# A nanobody interface with the RNA-binding protein KhpA

The target was the bacterial RNA-binding protein KhpA.

Target sequence: MKKALKYIVSQIVDNPEKVEIGELEDQEMINFTITVASSDMGRIIGKNGKVIRAIRNVVKISAIKQNKKINIALIENTPQPLA

Starting nanobody, numbered sequentially along its chain: QWQLVESGGGLVQAGGSLRLSCTASGFISDKTFIGWYRQTAGNEREWVAAILRSGSTDYADSVKGRFTISRDNAKNTVYLQMNSLKPEDTAVYYCAALDFDDEALRVTIDYWGQGTPVTVSS

A model of the two together, with the target as the first chain:
């Protein structure tokens, strides 16, 4: 699922070299984190969230086949100001 | 409100090792993501590694096999063991915490440490 998710996200964004997918499994739950360049956040979310929801749906279908539940977090990489 | 304190950064020669620590002062649940990010000058922070309280870990491809993330739940501390360091690993390293919310479209990391600088000389 991680490789498929990375492929899909990389096809959507302008900066595929900045795409990082984390996969952290806890019992029957698989937790994915998606990190993209900040300029690509709008593309991966899409109008009214339609793109990110479609991505979640595709991954959830694959997870059901493996008897797994999933969480997907699109991480907003906003730096904090230095003191 | 969470506070995260990083330590362990410094100057090291290429091929060397460093161990970073991140101590959290807030509640850490089973769903809490603890991660390491790094930032070079003029660039956005990039993900390095993550660990759940359950012990599950993952790594960015660029550090896989060289870095190891671990935790001590009794101390609310996460470690990043960095081996075989390269000049490309030079960055300010940040610890970050978030709780997963599968109803959110995006998750903002609201809790960052102040950063610990790492310099790998060539």
């Amino acid at each position: 699922m991680k490789k498929a998710l990375k492929y899909i996200v990389s096809q959507i964004v302008d900066n595929p070299e900045k795409v990082e997918i984390g996969e952290l499994e806890d019992q029957e739950m698989i937790n994915f984190t998606i990190t993209v360049a900040s300029s690509d956040m709008g593309r991966i979310i899409g109008k009214n969230g339609k793109v990110i929801r479609a991505i979640r749906n595709v991954v959830k279908i694959s997870a059901i086949k493996q008897n797994k539940k999933i969480n997907i977090a699109l991480i907003e990489n906003t730096p904090q100001p230095l003191a | 409100q969470w506070q995260l304190v990083e330590s362990g950064g410094g100057l090291v020669q290429a091929g060397g090792s460093l161990r970073l620590s991140c101590t959290a002062s807030g509640f850490i649940s089973d769903k809490t993501f603890i991660g390491w990010y790094r930032q070079t000058a003029g660039n956005e922070r990039e993900w390095v590694a993550a660990i759940l309280r359950s012990g599950s870990t993952d790594y960015a491809d660029s550090v896989k096999g060289r870095f190891t993330i671990s935790r001590d739940n009794a101390k609310n501390t996460v470690y990043l063991q960095m081996n075989s360091l390269k000049p490309e690993d030079t960055a300010v390293y940040y610890c970050a915490a978030l709780d997963f919310d599968d109803e959110a479209l995006r998750v903002t990391i609201d809790y960052w440490g102040q950063g610990t600088p790492v310099t790998v000389s060539s």

All structures and binding changes described here were computed, and none was measured.

## CDR3 and its neighbour CDR1

The first step made two substitutions in the binder's CDR3, D101G and I109T. D101 had no lasting contact with the target, while I109 rested on target I75. The pair outperformed the starting design in silico and was carried forward. T109 only grazed target E76, but the backbones of G101 and binder A104 now hydrogen-bonded to target N71, and A104 also paired with the backbone of target I72. Glycine's flexibility may have let the loop settle along this strand, although neither substitution was tested alone.

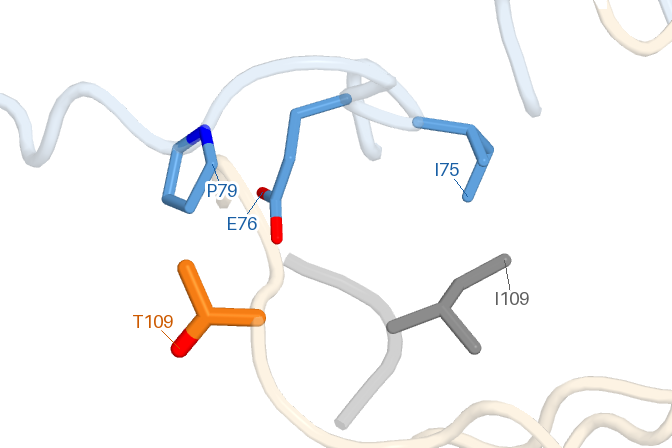
I109T near target I75, E76 and P79, with the old side chain in gray, the new one in orange and target residues in blue. Dashes in these pictures mark polar contacts in a single prediction; a bond that most other predictions lack is treated as absent in the text.

Next came L105R and V107L. Binder L105 lay among target I52, R53, R56 and I72, and V107 touched target I45. The variant scored below the best design so far. L107 reached target I52 and L74, but R105 found no stable partner, and the loop lost its backbone bonds to target N71 and I72. Arginine was plausibly a poor match for a partly nonpolar site already flanked by positive charges.

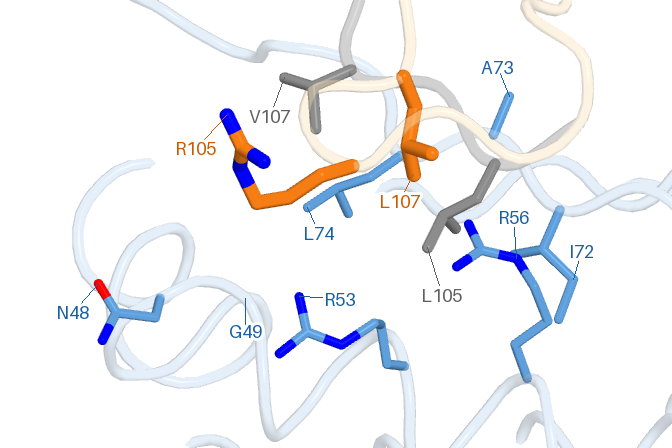
L105R and V107L beside target R53, R56, I72 and L74.

In CDR1, F33D replaced a ring that leaned against target L24 and T33. The substitution was predicted to be severely damaging. The binder could no longer be placed reliably on the target, leaving no new contacts to read. A short carboxylate would be expected to cover less of this patch and to resist burial against leucine.

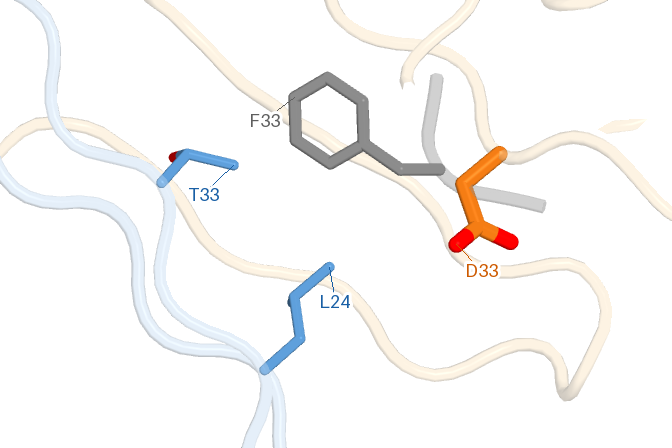
F33D with target L24 and T33.

Back in CDR3, T109Y enlarged a residue that only brushed target E76. The modelled interface deteriorated. The tyrosine reached target I75, but binder A104 lost its hydrogen bond to target N71, and binder L98 left target A73. Making room for the ring may have cost more than its new contact returned.

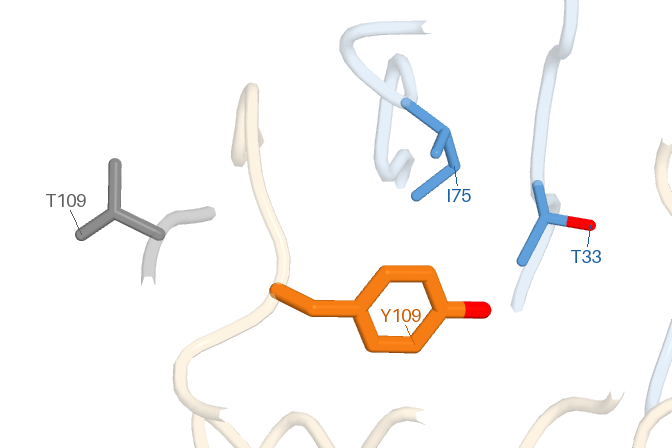
T109Y near target T33 and I75, with the old binder laid onto the new pose.

The following step combined D102P with L105G. D102 made only glancing contact with target M29 and N71, whereas L105 filled the space among target I52, R53, R56 and I72. This design scored far below the best so far. P102 skimmed target N71, and G105 retained only traces of the leucine's contacts. Emptying that site was a likely cause, though proline could also have strained the loop.

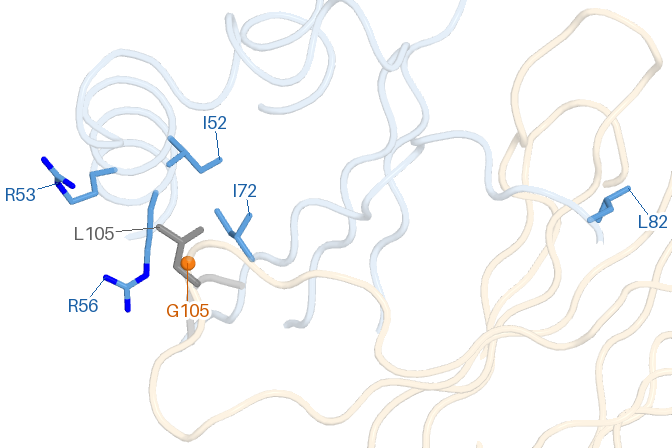
L105G among target I52, R53, R56 and I72.

## CDR2 and the loops beside it

L52R in CDR2 was then paired with L105I in CDR3. Binder L52 had rested on target L24, and L105 occupied its site by target I52 and I72. The result was expected to be a much weaker binder. No dependable binding geometry emerged. A charge beside target L24 or a differently branched side chain at binder position 105 could each have been responsible.

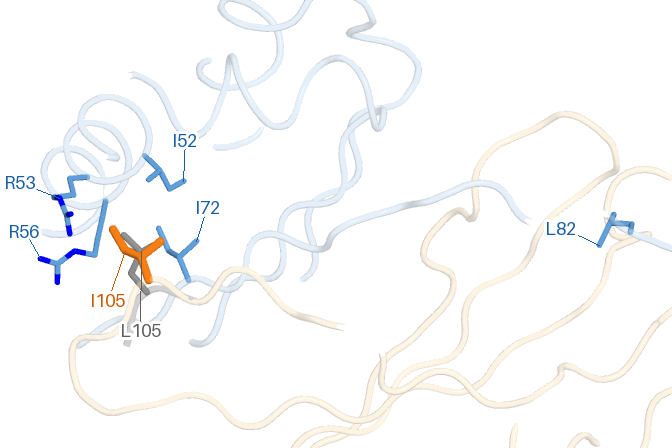
L105I with target I52, R53, R56 and I72.

F33Y and L52Y changed two binder residues that shared target L24, with F33 also touching target T33. Together they underperformed heavily in silico. The placement of the binder was again uncertain. Two tyrosines might have crowded the same leucine, but this step could not separate their effects.

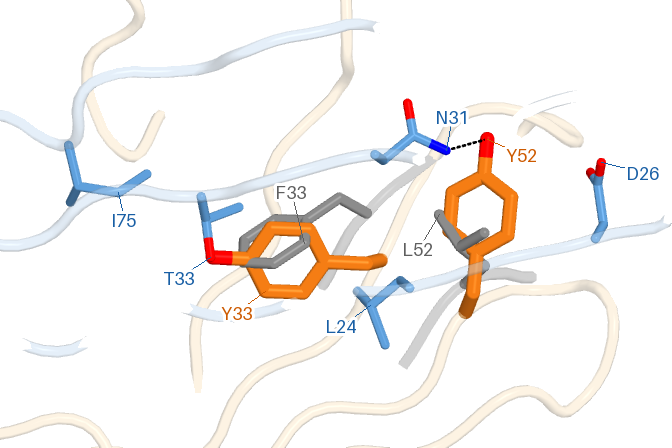
F33Y and L52Y around target L24, D26, N31 and T33.

S56Q lengthened a CDR2 serine that sat against target L24 and hydrogen-bonded to the backbone of target E25. It was predicted to be damaging. Glutamine lay against E25 but kept neither original interaction, suggesting that the short serine held its hydroxyl at a distance suited to the strand's backbone.

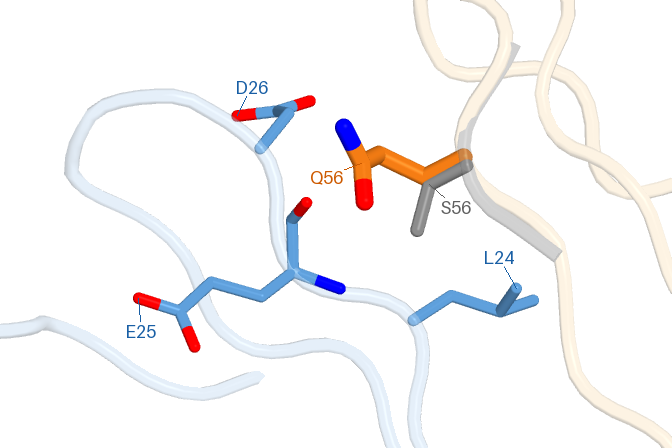
S56Q beside target L24, E25 and D26.

In CDR3, T108Y introduced a ring where threonine had lightly touched target L74 and E76. The variant scored below the best design so far. Y108 made fuller contact with E76, yet binder L105 and R106 lost their hold on target I72, and A104 its bond to target N71. The bulky side chain seemed to disturb the preceding stretch of loop.

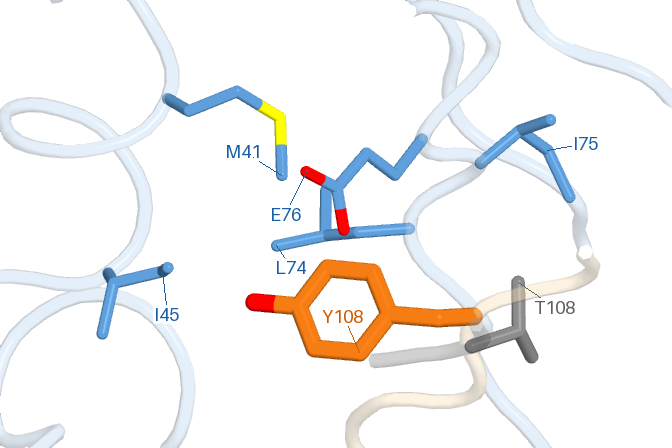
T108Y near target M41, I45, L74 and E76.

F33K put lysine in place of the CDR1 ring covering target L24 and T33. The modelled interface deteriorated sharply. Lysine still touched L24 and even hydrogen-bonded to T33, while binder S56 slipped off L24. These modest shifts hardly explained the size of the loss; a flexible, charged chain was perhaps a poor stand-in for a broad aromatic face.

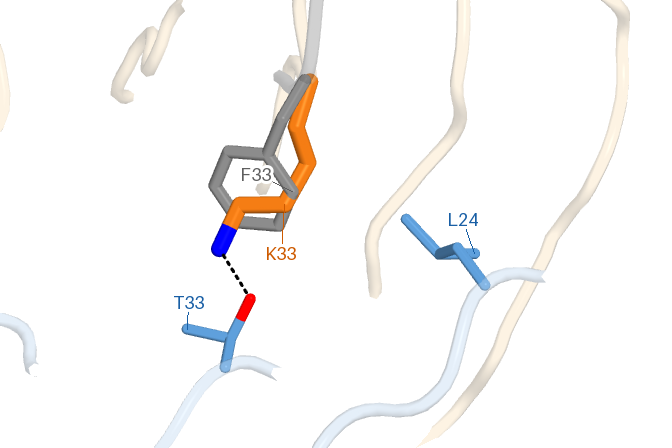
F33K with target L24 and T33.

The next step joined D58S in CDR2 to T108Y. D58 formed a salt bridge with target K2 and a hydrogen bond to the backbone of target E23, while T108 grazed target L74 and E76. The pair scored far below the best design so far. Serine kept the hydrogen bond and touched target L24, but the salt bridge was gone; Y108 again lay on target E76. Since T108Y alone had cost less, losing the charge pair probably added to the penalty.

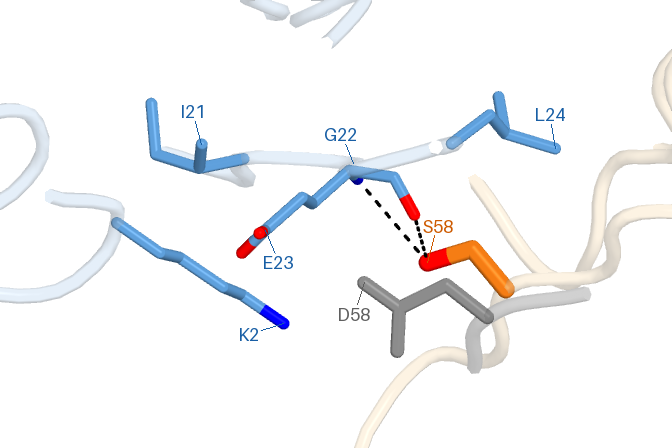
D58S near target K2, E23 and L24.

I51E placed a charge at a CDR2 position that scarcely reached target L24. It underperformed in silico. Glutamate was just as peripheral, but binder L98 lost contact with target A73, and binder L105 with target R56. Because this isoleucine usually points into a nanobody's own fold, the effect may have been indirect.

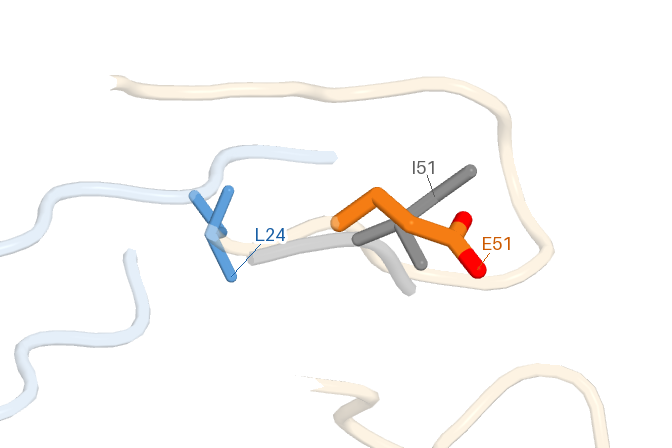
I51E beside target L24.

## CDR3 along the target strand

D110L exchanged a CDR3 aspartate with no consistent target contact for leucine. The substitution was predicted to be advantageous and joined D101G and I109T in the best design so far. L110 settled on target I75, which binder Y37 no longer touched. Binder T108 gained backbone pairing with target E76, and binder E103 reached target M29 and the backbone of I70. Covering a nonpolar side chain with leucine plausibly steadied the loop, outweighing some lost packing at target A73.

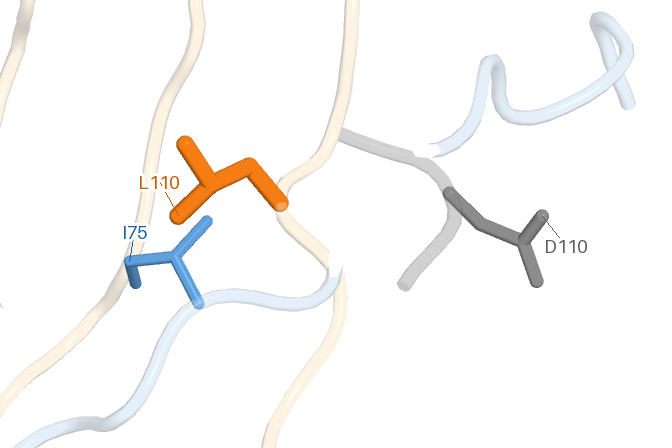
D110L beside target I75, with the old binder laid onto the new pose.

G101T and L105M were tried on this new background. G101 bonded through its backbone to target N71, and L105 contacted target I52, R53, R56 and I72. The design was expected to be a weaker binder. T101 lost the hydrogen bond, and methionine kept only I52 and R56. Either a stiffer backbone or a poorer fit of the unbranched methionine could have accounted for this.

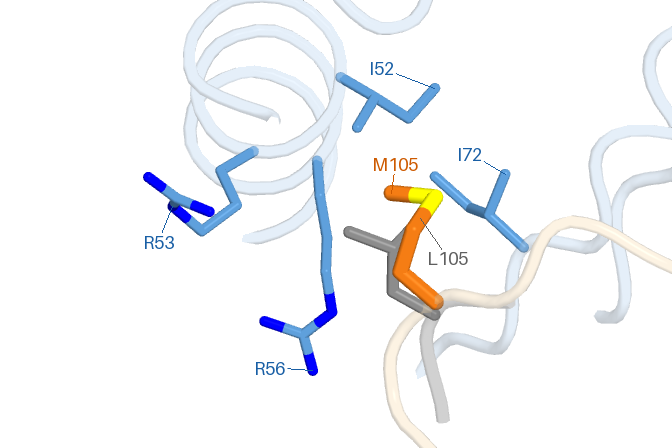
L105M among target I52, R53, R56 and I72.

T108Q altered a residue whose backbone now paired with target L74 and E76. It scored below the best design so far. That pairing survived, although binder E103 left target M29 and binder R106 left target A73. The local contacts offered no clear explanation, but threonine's preference for extended conformations might have favored it over both glutamine and tyrosine.

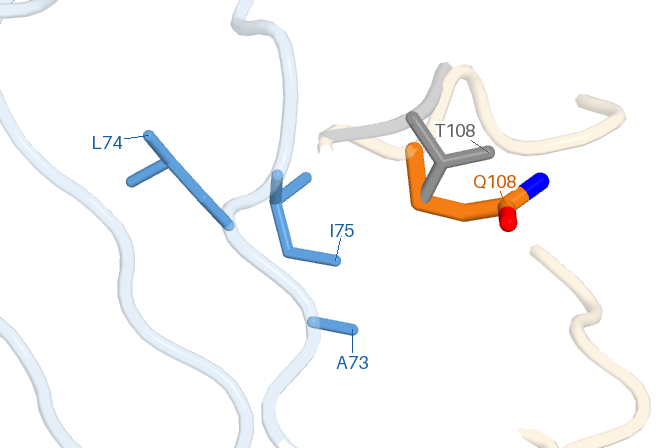
T108Q along target A73, L74 and I75.

R106P replaced an arginine that lay against target A73 and paired, backbone to backbone, with target I72 and L74. The modelled interface deteriorated greatly. Proline made only faint contacts, the pairing disappeared, and binder G101 lost its bond to target N71. The likely reason was that proline lacks an amide hydrogen and restricts the backbone, both handicaps in strand pairing.

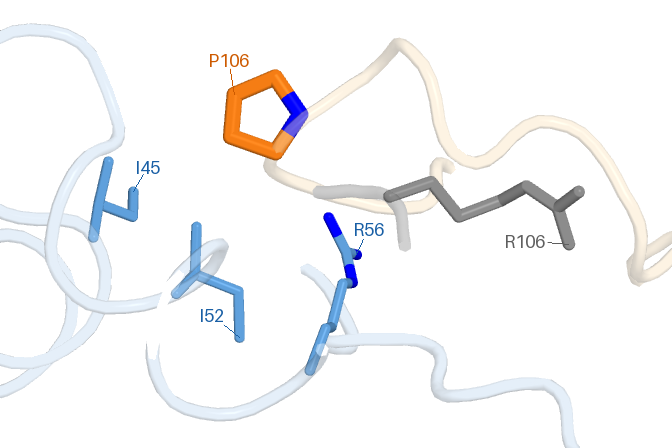
R106P near target I45, I52 and R56, with the old binder laid onto the new pose.

## The face and edge of the target sheet

F33Y was next made alone, adding a hydroxyl to the ring on target L24 and T33. It outperformed the best design so far in silico and was kept. Tyrosine touched the same residues, and binder E103 lost contact with target M29, so the contacts did not explain the gain. Unlike aspartate and lysine, it preserved the aromatic face. The earlier loss with two tyrosines now pointed toward L52Y or the combination, although D110L had since changed the background.

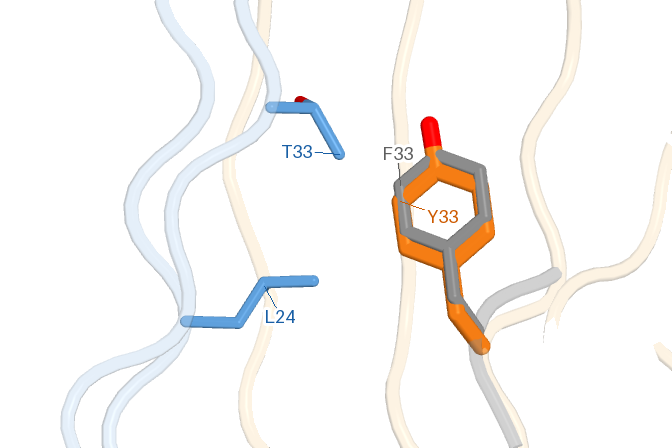
F33Y with target L24 and T33.

R106P then returned alongside L110K. R106 hydrogen-bonded to target N71 and paired with the backbone of target I72 and L74, while L110 covered target I75. The combination was predicted to be damaging. Lysine still lay on I75 and proline touched target I45, but the hydrogen bonds of position 106 vanished, as did those from binder G101 and E103 to target N71 and I70. Interrupted strand pairing again seemed likely, with the lysine's share unresolved.

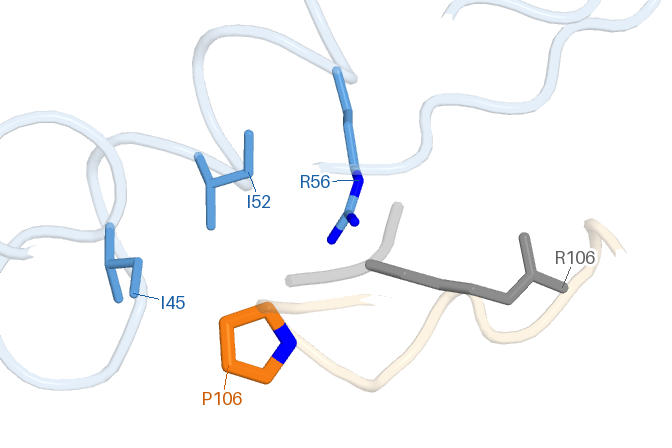
R106P beside target I45, I52 and R56, with the old binder superimposed on the new pose.

F100Y added a hydroxyl to the CDR3 ring spanning target N31, T33, N71 and A73. The variant underperformed in silico. Tyrosine kept the asparagines but lost T33 and A73, suggesting that the hydroxyl shifted the ring away from the less polar part of its site.

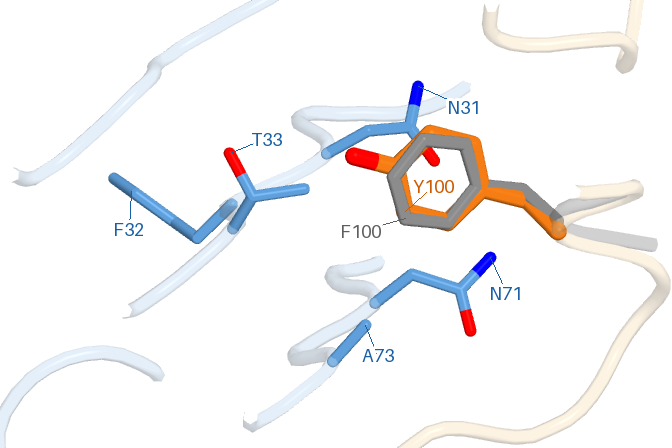
F100Y among target N31, T33, N71 and A73.

## The whole interface

The best design overall carried F33Y, D101G, I109T and D110L. It scored far above the starting nanobody, and its interface was predicted with confidence.

Final sequence: QWQLVESGGGLVQAGGSLRLSCTASGFISDKTYIGWYRQTAGNEREWVAAILRSGSTDYADSVKGRFTISRDNAKNTVYLQMNSLKPEDTAVYYCAALDFGDEALRVTTLYWGQGTPVTVSS

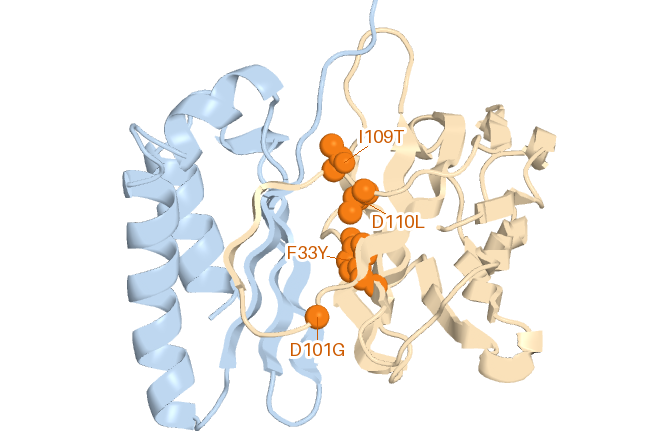
The final complex, with the target in pale blue, the binder in pale orange and side chains that differ from the start as orange spheres.

The predictions favored a CDR3 that lay along target residues 70 to 76, held by backbone hydrogen bonds from binder G101, A104, R106 and T108. Glycine at 101 and threonine at 108 and 109 suited this arrangement. Nonpolar side chains completed it: phenylalanine at 100 over target T33 and A73, leucine at 105 between target I52 and I72, and leucine at 110 on target I75.

Around target L24, the preferred binder had an aromatic residue at 33, with tyrosine the best of those tried, along with leucine at 52, a small serine at 56 and aspartate at 58 facing target K2. The predictions disfavored charge at binder positions 33 and 51, proline at 106, and the larger side chains tried at 56, 100, 108 and 109. Every replacement of binder L52 or L105 also scored lower, though always alongside another substitution. A new side-chain contact was generally a poor trade when the backbone bonds to the target strand were lost with it.